Researcher: The target is the small subunit of an actinomycete NADH nitrite reductase: MTVLNDVQVWTTACAYDRLIPGRGVGVLLDDGTQAALFRLDDGSVHAVGNIDPFSGAAVLSRGIVGDRGGRATVQSPLLKQAFALDDGSCLDDPRVSVPVYQVRVTPEGEIQIAA

The starting minibinder is: SNRVDFPGDPPADLRFVQEVQGFLRRLHKKDPERQKKEGEDALEYIKKYKGDDHLDLIQLLEDFLKQFQ

Co-folded model of the target and the binder:
């Protein structure tokens, strides 16, 4: 059911080399999705929702990238809650999560996001 | 096409400031005493994160918070 209605559309965000390891950028997708896109020190890329559910502000792209228990995280710059970049879960409140978006790097070195 | 907000780019930094201001305004409306504390904490956090990328942001937030004194 959902497979037929959830055709993945990959859109280009930016060149991979535009990202600074350990930092994020905000991405507003054509469909209105607000994403936060991160490049980690190990070279991997991750995209999560940019809206911090505790403050209501679209600020997670400006958060502090870190690690808790071997999981990469981003900590909100406003209210300090941390979200795991792998599944979007809030490490400080198990009832709260942010969306996670698929990302890839093309052979041409462009980062693409599927929302 | 997609819009990408790189830190240090003035339109991107302004949008970030507007998000922080929106949060603080909503908090002020509901709990003005807490708004001052959370505004000061947000500024401290942003300065600690990477002040060089956010110098204009810090000034704008400081000016914004003065209106709630």
């Amino acid at each position: 059911m959902t497979v037929l209605n959830d055709v993945q559309v990959w859109t280009t965000a930016c060149a991979y080399d535009r990202l600074i390891p350990g930092r994020g950028v905000g991405v507003l997708l054509d469909d209105g999705t607000q994403a936060a896109l991160f490049r980690l020190d190990d070279g991997s890329v991750h995209a999560v929702g940019n809206i911090d559910p505790f403050s209501g502000a679209a600020v997670l792209s400006r958060g502090i990238v870190g690690d808790r228990g071997g999981r990469a995280t981003v900590q909100s710059p406003l209210l300090k809650q941390a979200f795991a970049l792998d599944d979007g879960s809030c490490l400080d409140d198990p009832r709260v999560s942010v969306p996670v978006y698929q990302v890839r790097v093309t052979p041409e070195g462009e980062i693409q996001i599927a929302a | 096409s997609n819009r990408v907000d790189f830190p240090g780019d003035p339109p991107a930094d302004l949008r970030f400031v507007q998000e922080v201001q929106g949060f603080l305004r909503r908090l002020h409306k509901k709990d003005p005493e807490r708004q001052k504390k959370e505004g000061e904490d947000a500024l401290e956090y942003i300065k600690k994160y990477k002040g060089d990328d956010h110098l204009d942001l810090i000034q704008l937030l400081e000016d914004f918070l003065k209106q709630f004194q």

Where does it sit?

Modeller: Its short opening strand pairs with the target's strand at Gly26 and Leu28. Its helices cover the target's loops around Ser55 to Val59 and Pro77 to Leu79, and several binder residues gather around the target's Arg62. Every structure and outcome here is computed, with no binding measurements behind it. Each design is compared with the parent, the best so far.

Researcher: What happens with leucine in place of the binder's Val4, isoleucine in place of Glu19 and histidine in place of Tyr49?

Modeller: The design is predicted to bind far more weakly, and has no reliable pose. In the parent, Val4 rests on the target's Ala13, Val25 and Val27, Glu19 hydrogen-bonds to its Ala58 backbone, and Tyr49 lies against its Arg62 and Ile64. Any of these could be disrupted.

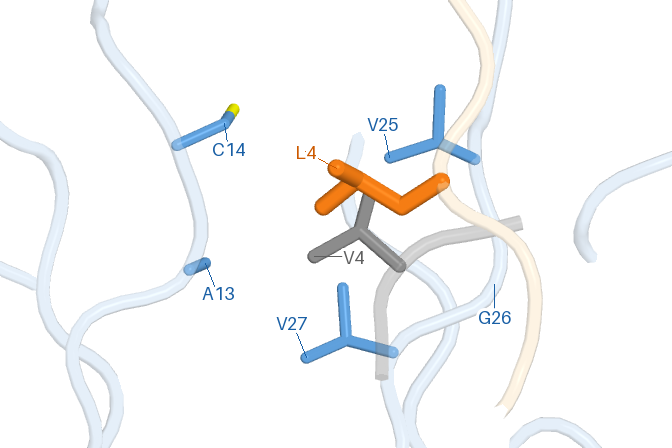
Leucine in place of Val4 near target Ala13, Val25 and Val27, with old side chains gray, new ones orange and target residues blue. These views use one predicted model apiece and draw its polar contacts as dashes; a bond that most other predictions lack is treated as absent in the text.

Researcher: And asparagine in place of Ser1, tyrosine in place of Val4 and glycine in place of Asp5?

Modeller: The modelled interaction gets weaker. Tyr4 trades the target's Val25 for Cys14, and Asn1 loses the hydrogen bond to its Asp30. Gly5 keeps the strand pairing, but neighboring Asn2 loses several contacts, suggesting a looser strand end.

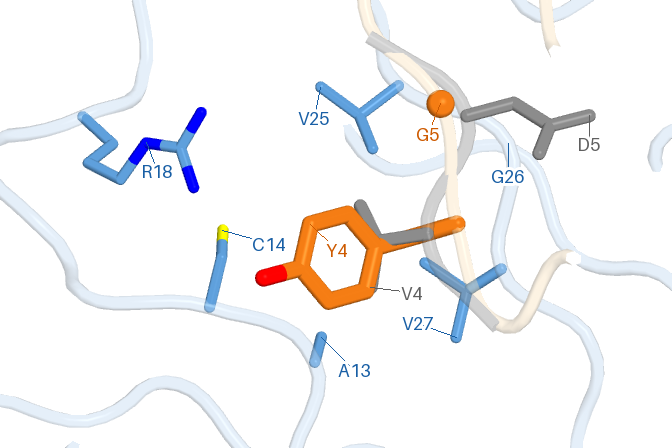
Tyrosine in place of Val4 and glycine in place of Asp5, near target Ala13, Cys14, Gly26 and Val27.

Researcher: What about lysine in place of Arg3 and aspartate in place of Lys48?

Modeller: The pair is computed to be favorable, so this becomes the parent. Lys3 keeps the backbone pairing with the target's Leu28, and position 48 has no steady contact either way. Elsewhere, the binder's Arg26 and Ala42 gain hydrogen bonds to the backbones of target Gly56 and Leu78, while other contacts lapse. No clear cause emerges.

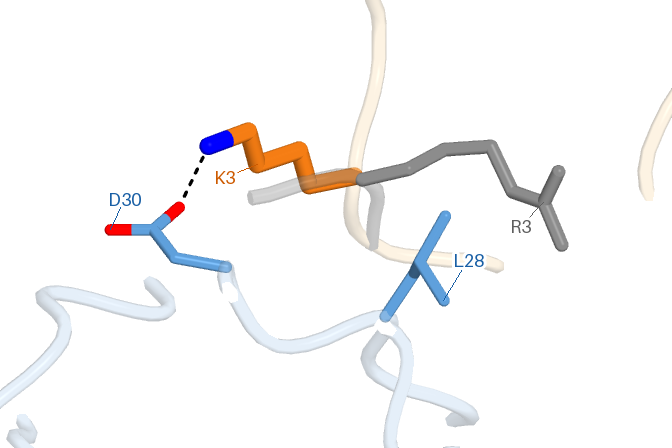
Lysine in place of Arg3, near target Leu28 and Asp30.

Researcher: Lysine in place of Val4, proline in place of Glu19 and tyrosine in place of Arg26?

Modeller: These are expected to reduce affinity greatly, leaving no dependable pose. Lysine would bring charge to a nonpolar patch, proline could distort the first helix, and tyrosine may not reproduce arginine's hydrogen bonds to the target's Ser55 and Gly56 backbones.

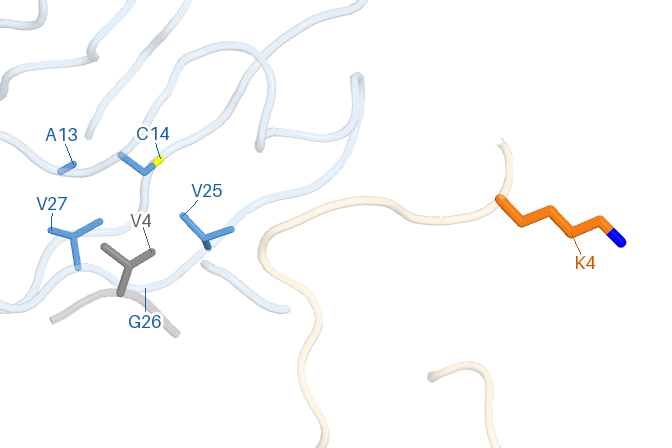
Lysine in place of Val4, overlaid on the parent's pose near target Ala13, Val25 and Val27.

Researcher: Suppose we take tyrosine in place of both Lys3 and Val4, with glutamate in place of Phe6.

Modeller: That is computed to be highly unfavorable. The pose shifts and the strand slips: Tyr3 takes over the target's Ala13 and Val27, while Tyr4 pairs with its Gly26. Glu6 swaps nonpolar packing for a salt bridge to target Arg18, and the binder's Pro7 and Ala12 lose target Arg62.

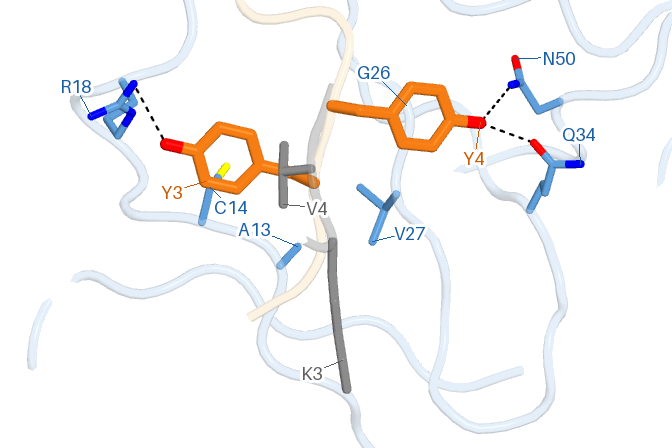
Tyrosine in place of Lys3 and Val4, near target Ala13, Arg18, Gly26, Val27, Gln34 and Asn50.

Researcher: How about lysine in place of Phe16, tyrosine in place of Glu38 and aspartate in place of Ala42?

Modeller: The modelled interaction gets much weaker, and the placement becomes uncertain. Phe16 normally lies against the target's Val59, Arg62 and Pro77, where lysine would put like charges together. Glu38 and Ala42 meet target Leu79 and Leu78, so added bulk or charge there may also hurt.

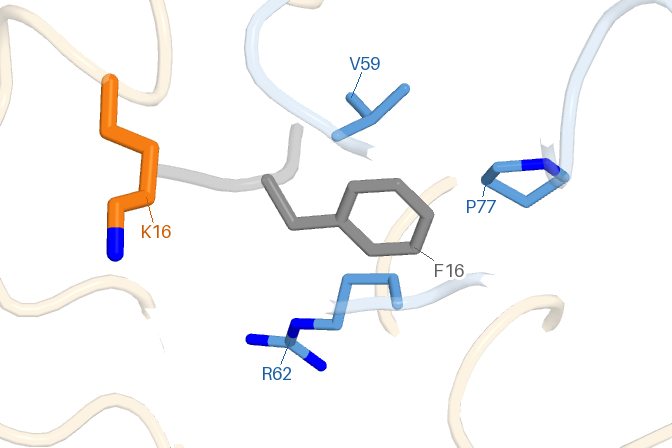
Lysine in place of Phe16, overlaid on the parent's pose near target Val59, Arg62 and Pro77.

Researcher: Phenylalanine in place of Val4 and serine in place of Glu19?

Modeller: Together they are predicted to diminish binding sharply. Phe4 leaves the target's Val25 for Cys14, and Ser19 keeps the bond to its Ala58 but loses Val59. The pose moves, pulling the binder's Pro7 and Ala12 off target Arg62. The ring may be too large for valine's spot.

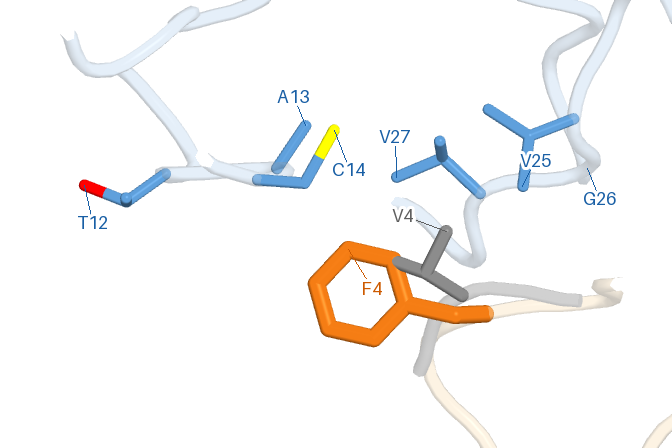
Phenylalanine in place of Val4, near target Ala13, Cys14, Val25 and Val27.

Researcher: What of leucine in place of Lys3, alanine in place of Asp5 and serine in place of Pro7?

Modeller: Much weaker binding is predicted, with no trustworthy pose. Positions 3 and 5 pair with the target through backbone atoms, which the new residues retain, so the cause is unclear. Losing Pro7 may loosen the loop beside the target's Arg62.

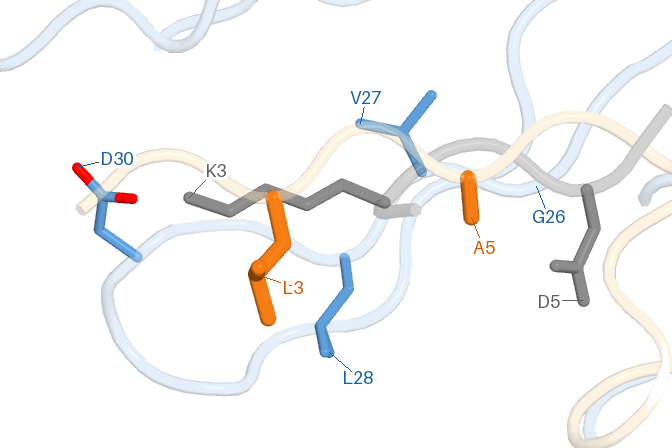
Leucine in place of Lys3 and alanine in place of Asp5, near target Gly26, Val27, Leu28 and Asp30.

Researcher: And tyrosine in place of Phe6, histidine in place of Phe16 and valine in place of Glu19?

Modeller: This set is computed to be very unfavorable, and no convincing complex forms. Phe6, beside the target's Cys14, Arg18 and Val25, gains a hydroxyl. Histidine makes position 16 more polar, and valine's side chain cannot hydrogen-bond to target Ala58. Their effects cannot be separated.

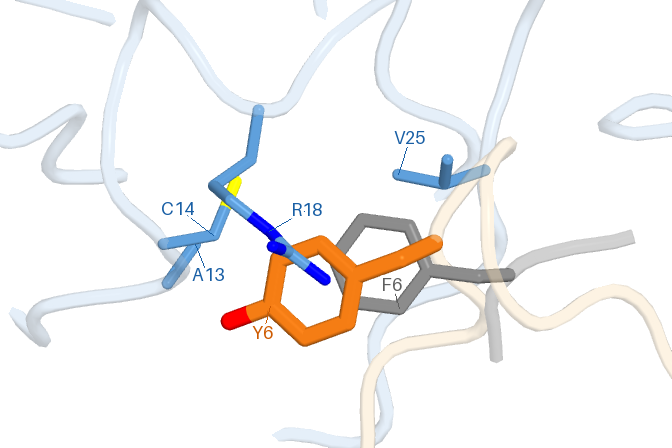
Tyrosine in place of Phe6, near target Cys14, Arg18 and Val25.

Researcher: Glutamate in place of Pro11, lysine in place of Arg34 and arginine in place of Glu40?

Modeller: They are expected to enhance affinity, and all are carried forward. Only Lys34 reaches the target, grazing Leu79. The binder's Val20 regains target Leu78, while its Arg26 loses Gly56. Contacts explain little here; glutamate might suit the start of the first helix.

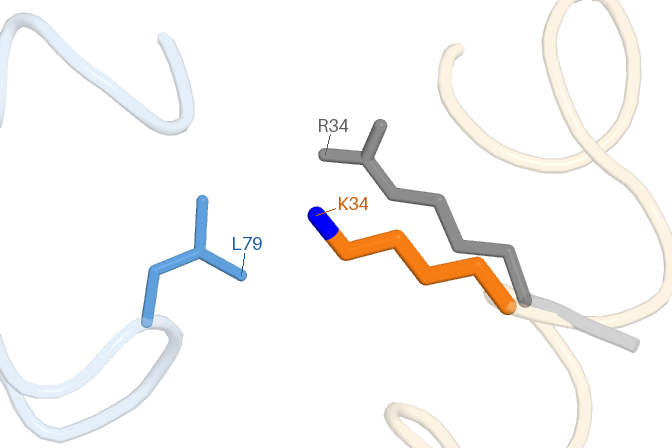
Lysine in place of Arg34 near target Leu79, with the earlier binder overlaid on the new pose.

Researcher: What about tyrosine in place of Pro10, methionine in place of Gln21 and lysine in place of Asp53?

Modeller: This design is predicted to bind more tightly and becomes the parent. None of these positions holds a steady target contact just before or after the edits. The binder's Glu19 picks up target Val59, but any effect seems indirect.

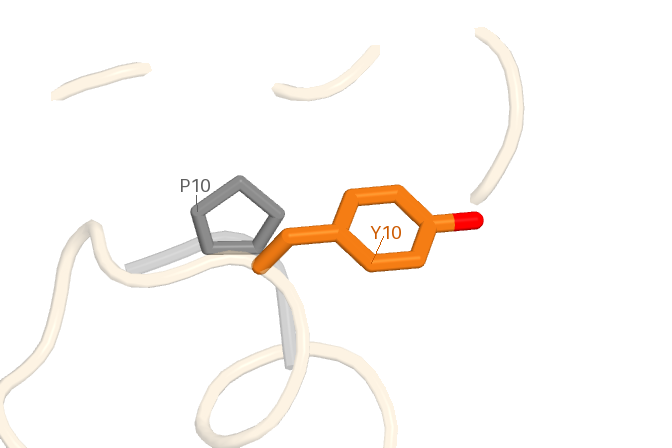
Tyrosine in place of Pro10, with no target residue close enough to draw.

Researcher: Tryptophan in place of Glu38 and isoleucine in place of Tyr45?

Modeller: Expect a steep reduction in affinity. Trp38 extends from the target's Leu79 to Leu78. However, Tyr45 hydrogen-bonds to the target's Arg62 backbone and covers Ile64 and Pro77, whereas the shorter isoleucine only brushes Pro77 and Leu78. The binder's Phe16 and Val20 lose contacts too.

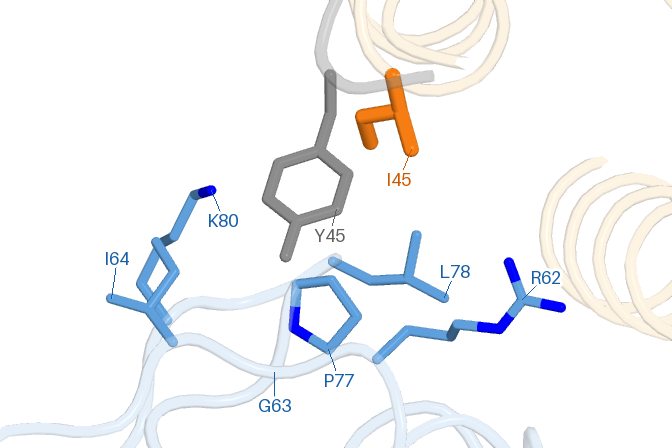
Isoleucine in place of Tyr45, near target Arg62, Ile64, Pro77 and Leu78.

Researcher: How does it fare with tyrosine in place of Pro7, glutamate in place of Asp13 and serine in place of Phe23?

Modeller: The modelled interaction gets weaker. Glu13 preserves the salt bridge to the target's Arg62, and Tyr7 moves from that residue to a broad patch including Ile20 and Val25. Ser23 makes only faint contact where phenylalanine covered target Ser55, Leu78 and Leu79, a plausible cost.

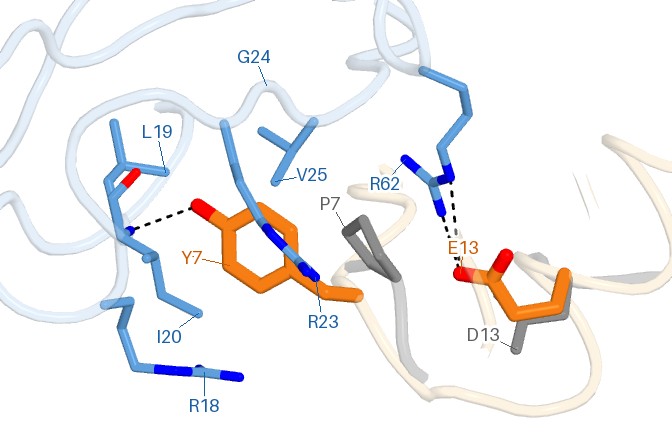
Tyrosine in place of Pro7 and glutamate in place of Asp13, near target Ile20, Arg23, Val25 and Arg62.

Researcher: And going back to glutamine in place of Met21 and arginine in place of Lys34?

Modeller: Predicted binding is essentially unchanged, and the parent stays. Position 21 remains off the interface, and either residue at 34 just skims the target's Leu79. The earlier gains therefore probably owe more to the accompanying edits.

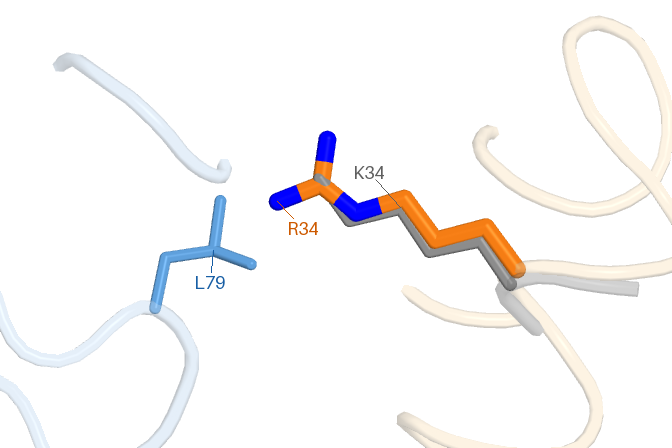
Arginine in place of Lys34, near target Leu79.

Researcher: Glutamate in place of Phe6 and isoleucine in place of Lys50?

Modeller: The pair is computed to be about neutral and is not kept. Glu6 forms a salt bridge with the target's Arg18, perhaps offsetting the ring's lost packing. Ile50 drops a hydrogen bond to target Arg23, and the binder's Val4 loses Ala13 and Val27. Glu6 alone seems unlikely to explain the earlier strand slip.

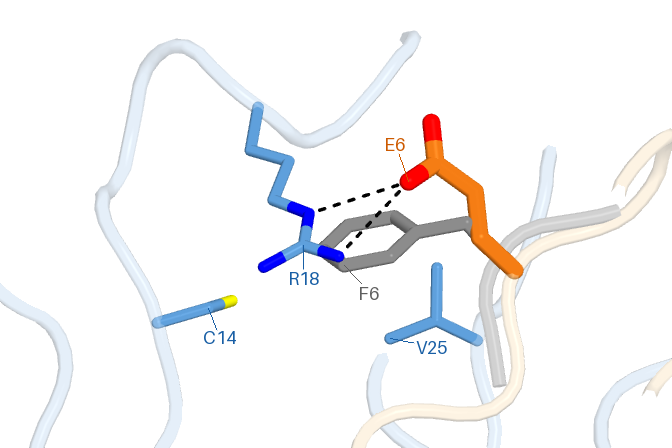
Glutamate in place of Phe6, near target Cys14, Arg18 and Val25.

Researcher: What about tryptophan in place of Glu38 with phenylalanine in place of Tyr49?

Modeller: They are predicted to diminish binding severely. Trp38 again reaches the target's Leu78 and Leu79, while Phe49 loses its Arg23 and scarcely meets Arg62. As in the other Trp38 design, the binder's Phe16 loses target Pro77. Tryptophan may wedge the helices away, though it never appears alone.

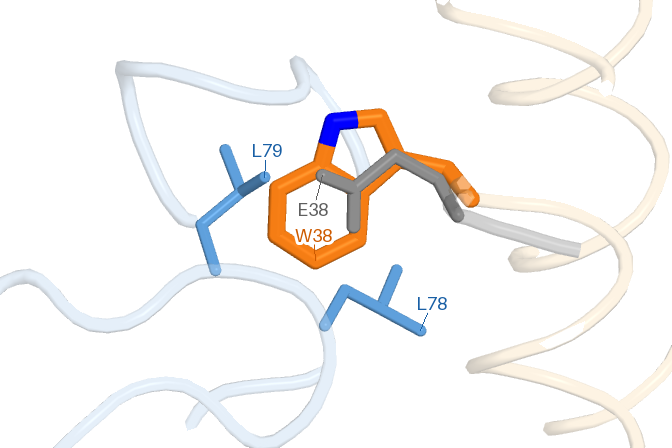
Tryptophan in place of Glu38, near target Leu78 and Leu79.

Researcher: Which design is best overall?

Modeller: The parent that introduced Tyr10, Met21 and Lys53, which also carries Lys3, Glu11, Lys34, Arg40 and Asp48. It is predicted to bind far more tightly than the start, with a confidently modelled interface: SNKVDFPGDYEADLRFVQEVMGFLRRLHKKDPEKQKKEGRDALEYIKDYKGDKHLDLIQLLEDFLKQFQ

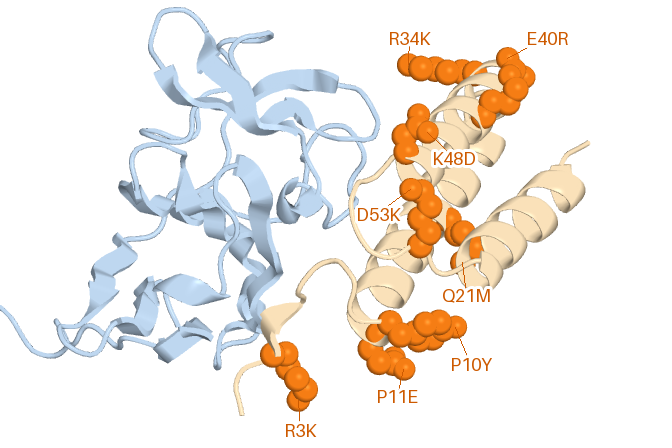
The final complex, with the target pale blue, the binder pale orange and side chains that differ from the start as orange spheres.

Researcher: So what does this target want?

Modeller: The predictions favor a strand paired through binder positions 3 and 5, with a compact valine between them. Around the target's Arg62, they favor Pro7, an acid at 13, nonpolar Phe16 and tyrosines at 45 and 49. Glu19 hydrogen-bonds to the target's Ala58, and Phe23 covers its Leu78 and Leu79. Position 6 appears to accept phenylalanine or glutamate.

They disfavor larger or charged residues at 4, polar ones at 16, smaller ones at 23 or 45, tryptophan at 38 and replacing Glu19, although each is seen only alongside other edits. The predicted gains come from keeping this core while changing residues at its edge or away from it.